# Nanobody mutations against a Myxococcus DUF4031 protein

The target was a DUF4031 domain-containing protein from Myxococcus.

Target sequence: MTVYVDQLVPHPPPKDPATRRAGARHGHRWCHLLCDPDGEAELHAMAARIGLKREWFQAPPNASKPHYDLTPPVRADALAWGAVELERDGLRAYFARWNEHLAQRSAQR

Starting nanobody, numbered sequentially along the chain: QVQLQESGGGLVQPGGSLRLSCAASGTTLSDGATGWYRQAPGKERELVASIYVDGGTKYAESVEGRFTISRDNVKNTLYLQMNSLKPEDTAMYYCRDRRFDSWGQGTQVTVSS

Modelled complex:
């Protein structure tokens, strides 16, 4: 099972000044530590190794897909331990795998 | 509040050795990823070595085989053993706790004939 990181994105300036200041304190950029469907065990193992707390984990219904948020130095730690960087084509394939998984769950209702 | 204090830097000849220490308070180093960084004059700060929660380590290519990172969980102290030092290792060395994103004040290492 593979664990992924997506791209660090500049956070668009939020309209709320307090939220804008909070983003500035965290470097204005972040990415996600991701897994494939049924890959949560590997996701949690990577997260623990690089020092993320389990309580920071996000998943449905509070998020669309299982993930952890990463700052730039922690993203580098994930890559050092074999996380796969998702770029344009890789990210497209990742979404396709999740869309197929979710469609199968809906068809089984 | 996390406090990190580096020590052990100094002047050393090429081929020599130094051991850096980073004493921590306000955090338990074994609970997060930590590492040593260095900054030479006019250059950006670069990662030198990391140690992870499970004790796994990673090194910059330029120091692999010469430097060893370790952690003493009883003393809550991070170490960097630097062997076979080269002039290009001259820099200010910092420890960093990545969970809290905290830095020490640094210790100078100068490698010169």
């Amino acid at each position: 099972m593979t664990v992924y990181v997506d791209q660090l994105v500049p956070h668009p300036p939020p309209k709320d000044p307090a939220t804008r200041r909070a983003g500035a304190r965290h470097g204005h950029r972040w990415c996600h530590l991701l897994c494939d469907p049924d890959g949560e065990a590997e996701l949690h193992a990577m997260a623990a190794r690089i020092g993320l707390k389990r309580e920071w984990f996000q998943a449905p219904p509070n998020a669309s897909k299982p993930h952890y948020d990463l700052t730039p130095p922690v993203r580098a730690d994930a890559l050092a331990w074999g996380a796969v960087e998702l770029e344009r084509d890789g990210l497209r394939a990742y979404f396709a795998r999740w869309n197929e998984h979710l469609a199968q769950r809906s068809a089984q209702r | 509040q996390v406090q990190l204090q580096e020590s052990g830097g100094g002047l050393v000849q090429p081929g020599g050795s130094l051991r850096l220490s980073c004493a921590a308070s306000g955090t338990t180093l074994s609970d997060g990823a930590t590492g040593w960084y260095r900054q030479a004059p006019g250059k950006e700060r670069e990662l030198v070595a990391s140690i992870y929660v499970d004790g796994g380590t990673k090194y910059a290519e330029s120091v692999e085989g010469r430097f060893t990172i370790s952690r003493d969980n009883v003393k809550n102290t991070l170490y960097l053993q630097m062997n076979s030092l080269k002039p290009e290792d001259t820099a200010m060395y910092y420890c960093r706790d990545r969970r809290f994103d905290s830095w020490g004040q640094g210790t100078q290492v100068t490698v010169s004939s």

All structures and outcomes here are computed predictions, and none was confirmed by experiment.

## The binder's CDR loops

The first variant changed the binder's arginine 99 to glutamate in CDR3. The starting design had no reliable placement on the target, so Arg99 had no assignable partners. The charge reversal ranked worse and left the placement uncertain.

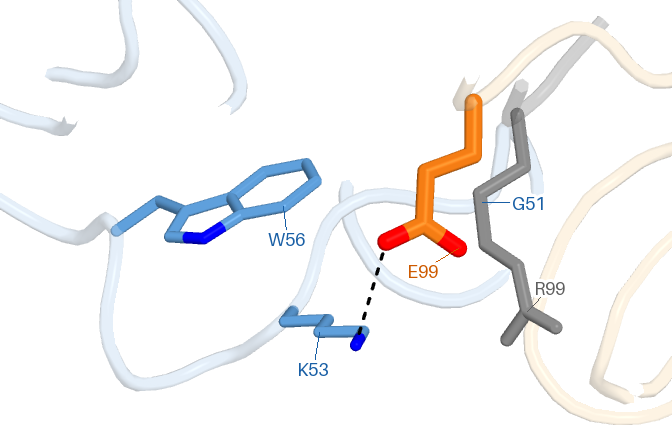
Arginine 99 to glutamate near target Gly51, Lys53 and Trp56, with the old side chain gray, the new one orange and target residues blue. Here and below, any dashes link polar atoms that lie close in one sampled model; the description keeps to bonds found in a majority of the models.

In CDR2, tyrosine 52, likewise without known partners, went to aspartate. Predicted affinity fell. An aromatic ring had given way to a small charged group, but no trustworthy complex emerged to show why that mattered.

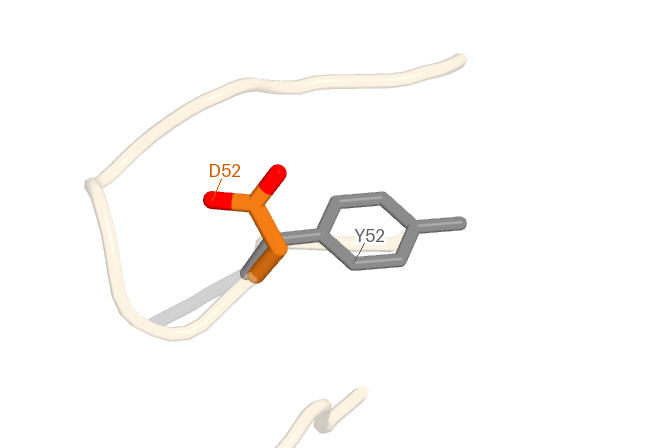
Tyrosine 52 to aspartate, with the old binder superposed on the new pose and no target residue near enough to draw.

Changing tyrosine 52 to valine offered a small nonpolar side chain instead. This too ranked worse, with docking unresolved, so aspartate's charge was probably not the whole problem.

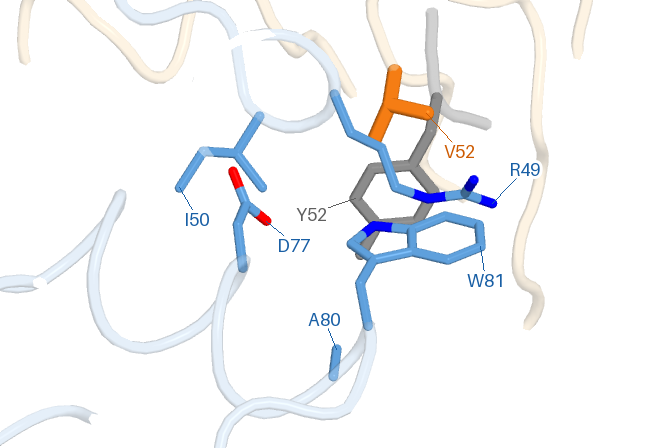
Tyrosine 52 to valine, beside target Arg49, Ile50, Asp77, Ala80 and Trp81.

Next came arginine 98 to serine, at another CDR3 position with undefined contacts. Losing the long, positive side chain was predicted to weaken binding, and the model could not place the variant.

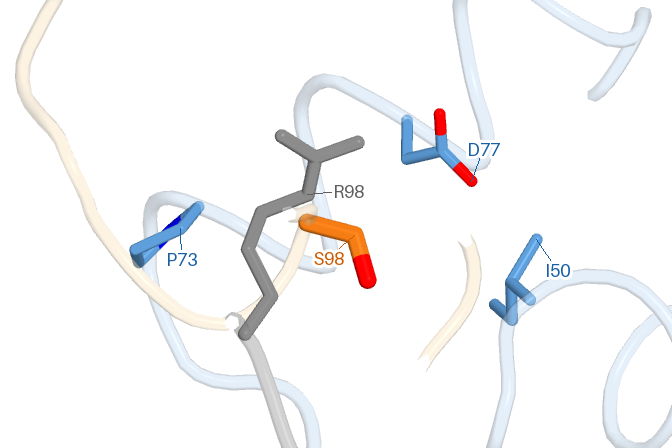
Arginine 98 to serine, with target Ile50, Pro73 and Asp77.

The mutation of lysine 58 to histidine put a shorter, mostly neutral residue into CDR2, again with no established contacts to compare. It was predicted to be deleterious, for reasons the uncertain structure could not reveal.

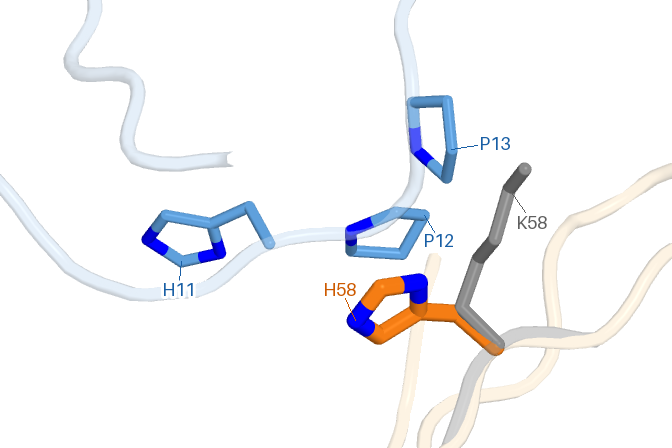
Lysine 58 to histidine near target His11, Pro12 and Pro13, with the old binder superposed on the new pose.

In CDR1, threonine 28, whose partners were equally unclear, went to isoleucine. The more hydrophobic variant ranked worse and found no convincing orientation.

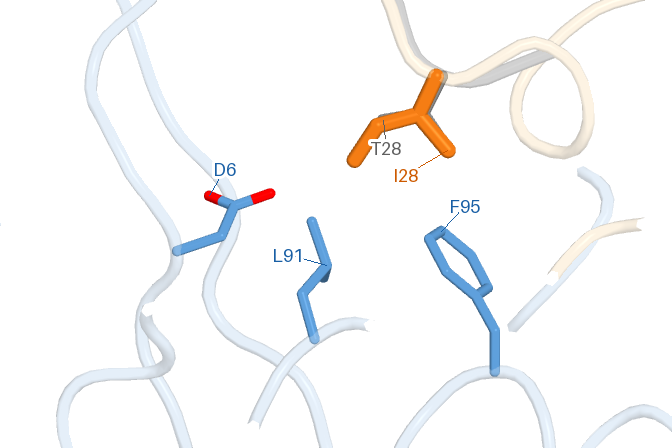
Threonine 28 to isoleucine near target Asp6, Leu91 and Phe95, with the old binder overlaid on the new pose.

Returning to CDR2, tyrosine 52 to isoleucine supplied more bulk than valine had. Predicted affinity fell, again without a dependable complex. Since aspartate, valine and isoleucine all trailed tyrosine, its ring, its hydroxyl or both probably mattered.

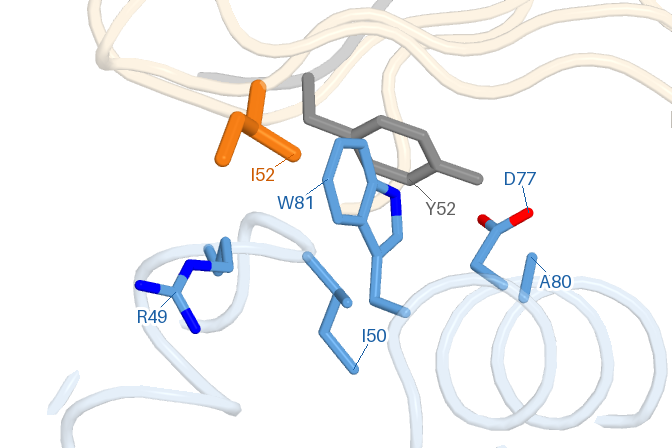
Tyrosine 52 to isoleucine, alongside target Arg49, Ile50, Asp77, Ala80 and Trp81.

Changing aspartate 31 to glutamate lengthened a CDR1 side chain with no assigned contacts while keeping its charge. The variant ranked better and became the working design. The nanobody now had a credible placement, although Glu31 only grazed the target's Gly51, too little contact to explain the gain.

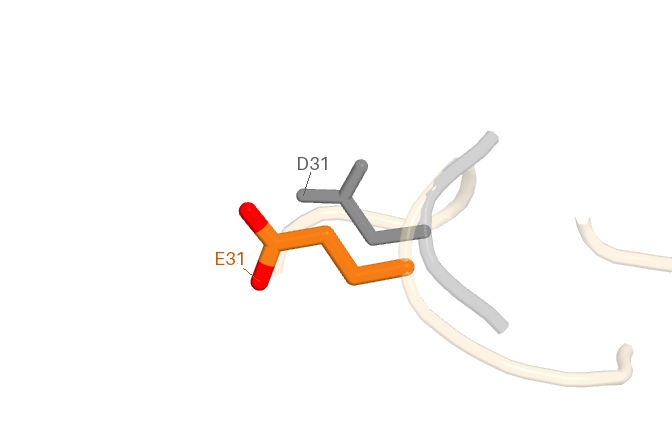
Aspartate 31 to glutamate, with no target residue close enough to draw.

## CDR2 at the target's Trp81

The next mutation was glycine 56 to alanine, where the binder's glycine had just brushed the target's helical Trp81. It was predicted to strengthen binding greatly and joined Glu31 in the working design. Ala56 packed against Trp81, and the binder's Lys58 now rested on the target's Ala80, while binder Phe100 lost contact with target Ala18. The added methyl probably filled space beside the indole ring, and may also have stiffened CDR2.

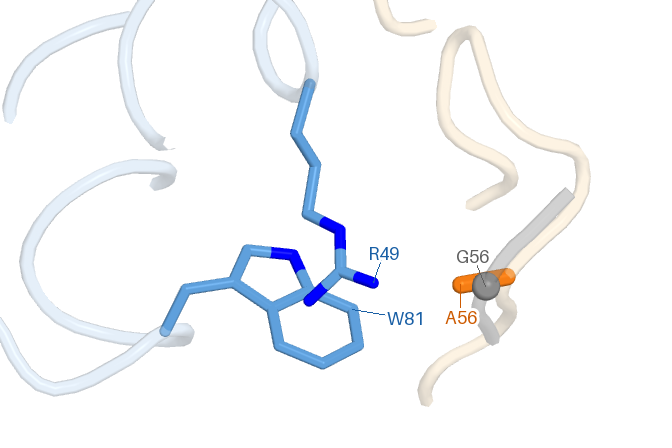
Glycine 56 to alanine, with target Arg49 and Trp81.

## CDR3 between the target's Asp77 and Trp56

The binder's Arg98 lay against the target's Pro73 and formed a salt bridge with Asp77, on the same helix. Mutating arginine 98 to glutamate ranked far worse. The variant no longer docked convincingly, plausibly because an attractive charge pair had become two opposing carboxylates.

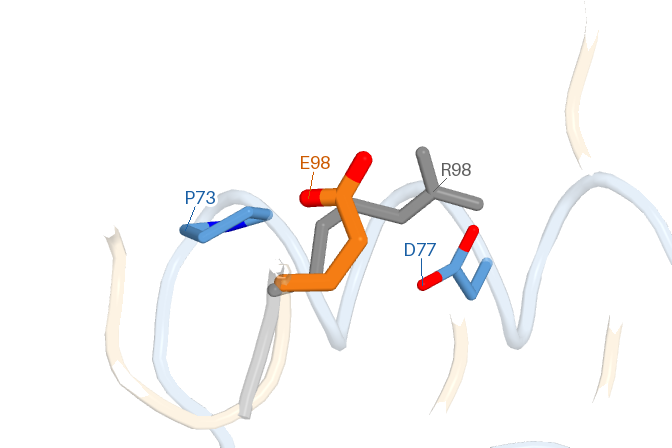
Arginine 98 to glutamate near target Pro73 and Asp77, with the variant superposed on the earlier design's pose.

Its neighbor then changed, arginine 99 to isoleucine. The arginine had leaned on the target's Trp56 while holding its positive charge close to the target's Lys53. The mutation was predicted to be beneficial and was carried forward. Ile99 kept the Trp56 contact and added one with Gly51, and the binder's Ala33 settled against the target's Ile50. Relief of charge repulsion probably helped, but glutamate had ranked worse here in the starting design, suggesting that nonpolar packing also counted.

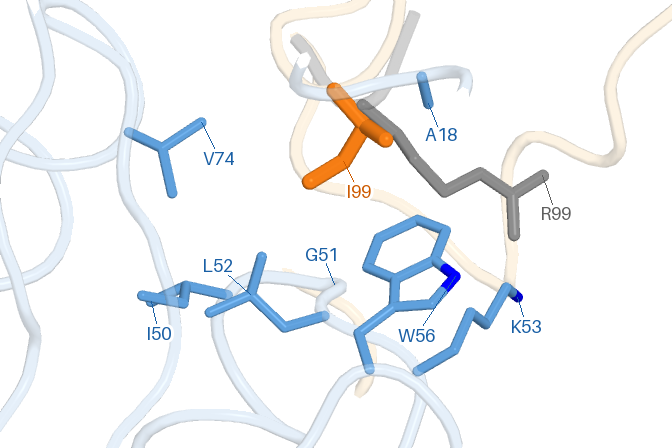
Arginine 99 to isoleucine, among target Ala18, Ile50, Gly51, Leu52, Lys53, Trp56 and Val74.

From that working design, isoleucine 99 to aspartate put a negative charge where the isoleucine had met the target's Gly51 and Trp56. Predicted affinity fell sharply, and the placement became unreliable. Even with the target's Lys53 nearby, the site seemed to favor a hydrocarbon, perhaps because burying a carboxylate means stripping away its water.

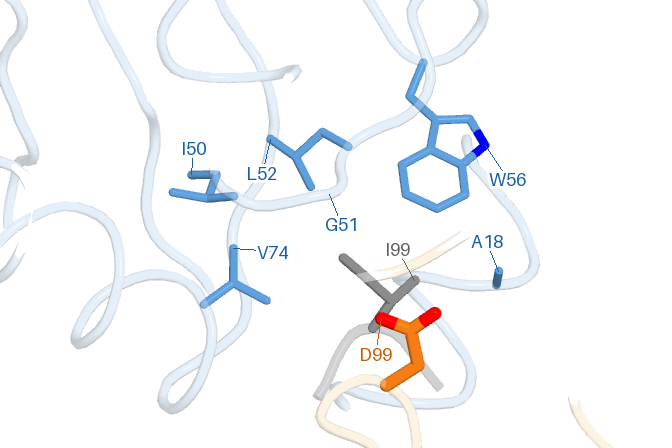
Isoleucine 99 to aspartate, among target Ala18, Ile50, Gly51, Leu52, Trp56 and Val74.

## Loop contacts at the target's Ile50, Ala18 and Arg49

In CDR1, alanine 33 to proline altered the residue resting on the target's Ile50. The variant ranked worse. Pro33 nevertheless kept that contact and reached the target's Asp77, while binder Phe100 gained a backbone hydrogen bond to target Arg25. These additions did not account for the decline, though proline's restricted backbone may have suited the loop poorly.

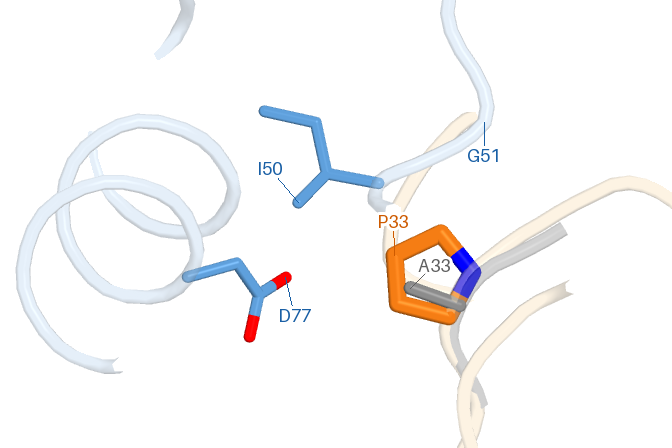
Alanine 33 to proline, with target Ile50, Gly51 and Asp77.

The binder's Phe100 was back against the target's helical Ala18 in the working design. Changing phenylalanine 100 to tryptophan was predicted to be neutral, and phenylalanine stayed. The larger ring touched the target's Pro17 and Arg21 as well as Ala18, but the broader contact evidently brought no net benefit.

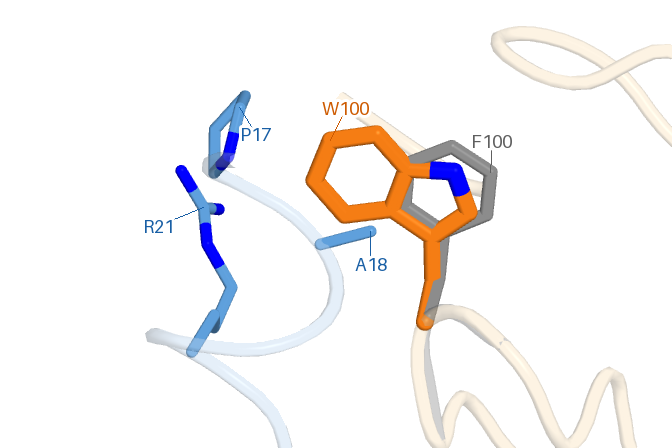
Phenylalanine 100 to tryptophan, beside target Pro17, Ala18 and Arg21.

In CDR2, valine 53 to alanine trimmed a residue that both packed against the target's Arg49 and shared a backbone-to-backbone hydrogen bond with it. This was predicted to weaken binding. The hydrogen bond survived but the packing disappeared, suggesting that valine's branched side chain made a contribution of its own.

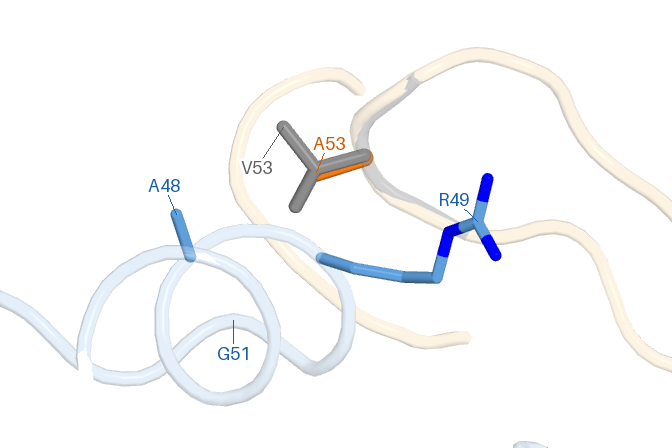
Valine 53 to alanine, with target Ala48, Arg49 and Gly51.

## CDR3 on the Pro73 and Asp77 helix

The mutation of arginine 98 to tyrosine replaced a residue that lay against the target's Pro73 and Asp77 and made a salt bridge to the latter. It ranked far worse, and no reliable complex remained. Aromatic bulk apparently could not substitute for the ion pair. Serine, glutamate and tyrosine all lacked the positive charge, and all had ranked below arginine.

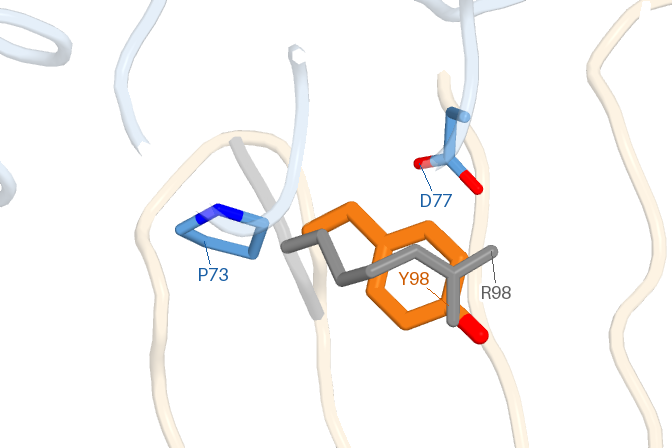
Arginine 98 to tyrosine near target Pro73 and Asp77, with the variant overlaid on the earlier design's pose.

## The interface as a whole

The best design combined aspartate 31 to glutamate, glycine 56 to alanine and arginine 99 to isoleucine. It ranked far better than the start, and its interface was predicted with confidence.

Final sequence: QVQLQESGGGLVQPGGSLRLSCAASGTTLSEGATGWYRQAPGKERELVASIYVDGATKYAESVEGRFTISRDNVKNTLYLQMNSLKPEDTAMYYCRDRIFDSWGQGTQVTVSS

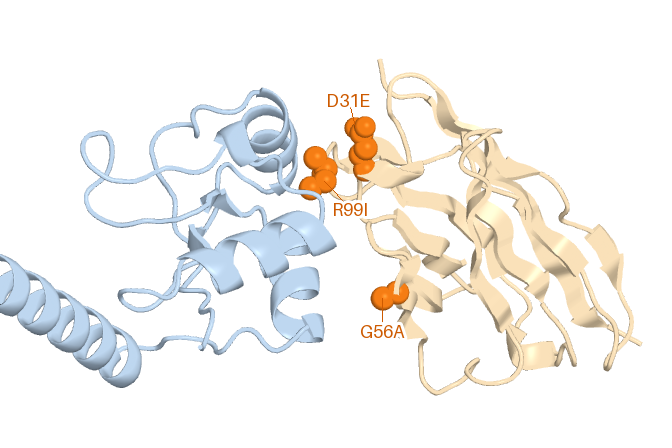
The final complex, with the target pale blue, the binder pale orange and side chains that differ from the start as orange spheres.

In CDR2, the predictions favored tyrosine at binder position 52, where it finally packed against the target's Arg49, Ile50, Asp77 and Trp81 and hydrogen-bonded to Asp77. They also favored valine's bulk at 53 against Arg49, alanine's methyl at 56 against Trp81, and lysine over histidine at 58, where it touched Ala80 and Trp81 and hydrogen-bonded to the Ala80 backbone.

In CDR3, the preference was for a positive arginine at 98 facing the target's Asp77, then a nonpolar isoleucine at 99 against its Gly51 and Trp56. Either phenylalanine or tryptophan served at 100. In CDR1, alanine suited position 33 over the target's Ile50, and glutamate was preferred at 31, where it ultimately formed a salt bridge with the target's Lys53.

Other binder contacts went untested: Asp54 paired with the target's Arg49, Arg96 lay on Pro73, and Asp101 packed against Arg25 and hydrogen-bonded to His26.

The predictions argued most strongly against removing the positive charge at binder position 98 or putting an acid at 99. They also disfavored smaller side chains at 52 and 53, proline at 33 and isoleucine at 28. Matching each patch's charge and polarity appeared to matter more than simply adding contacts.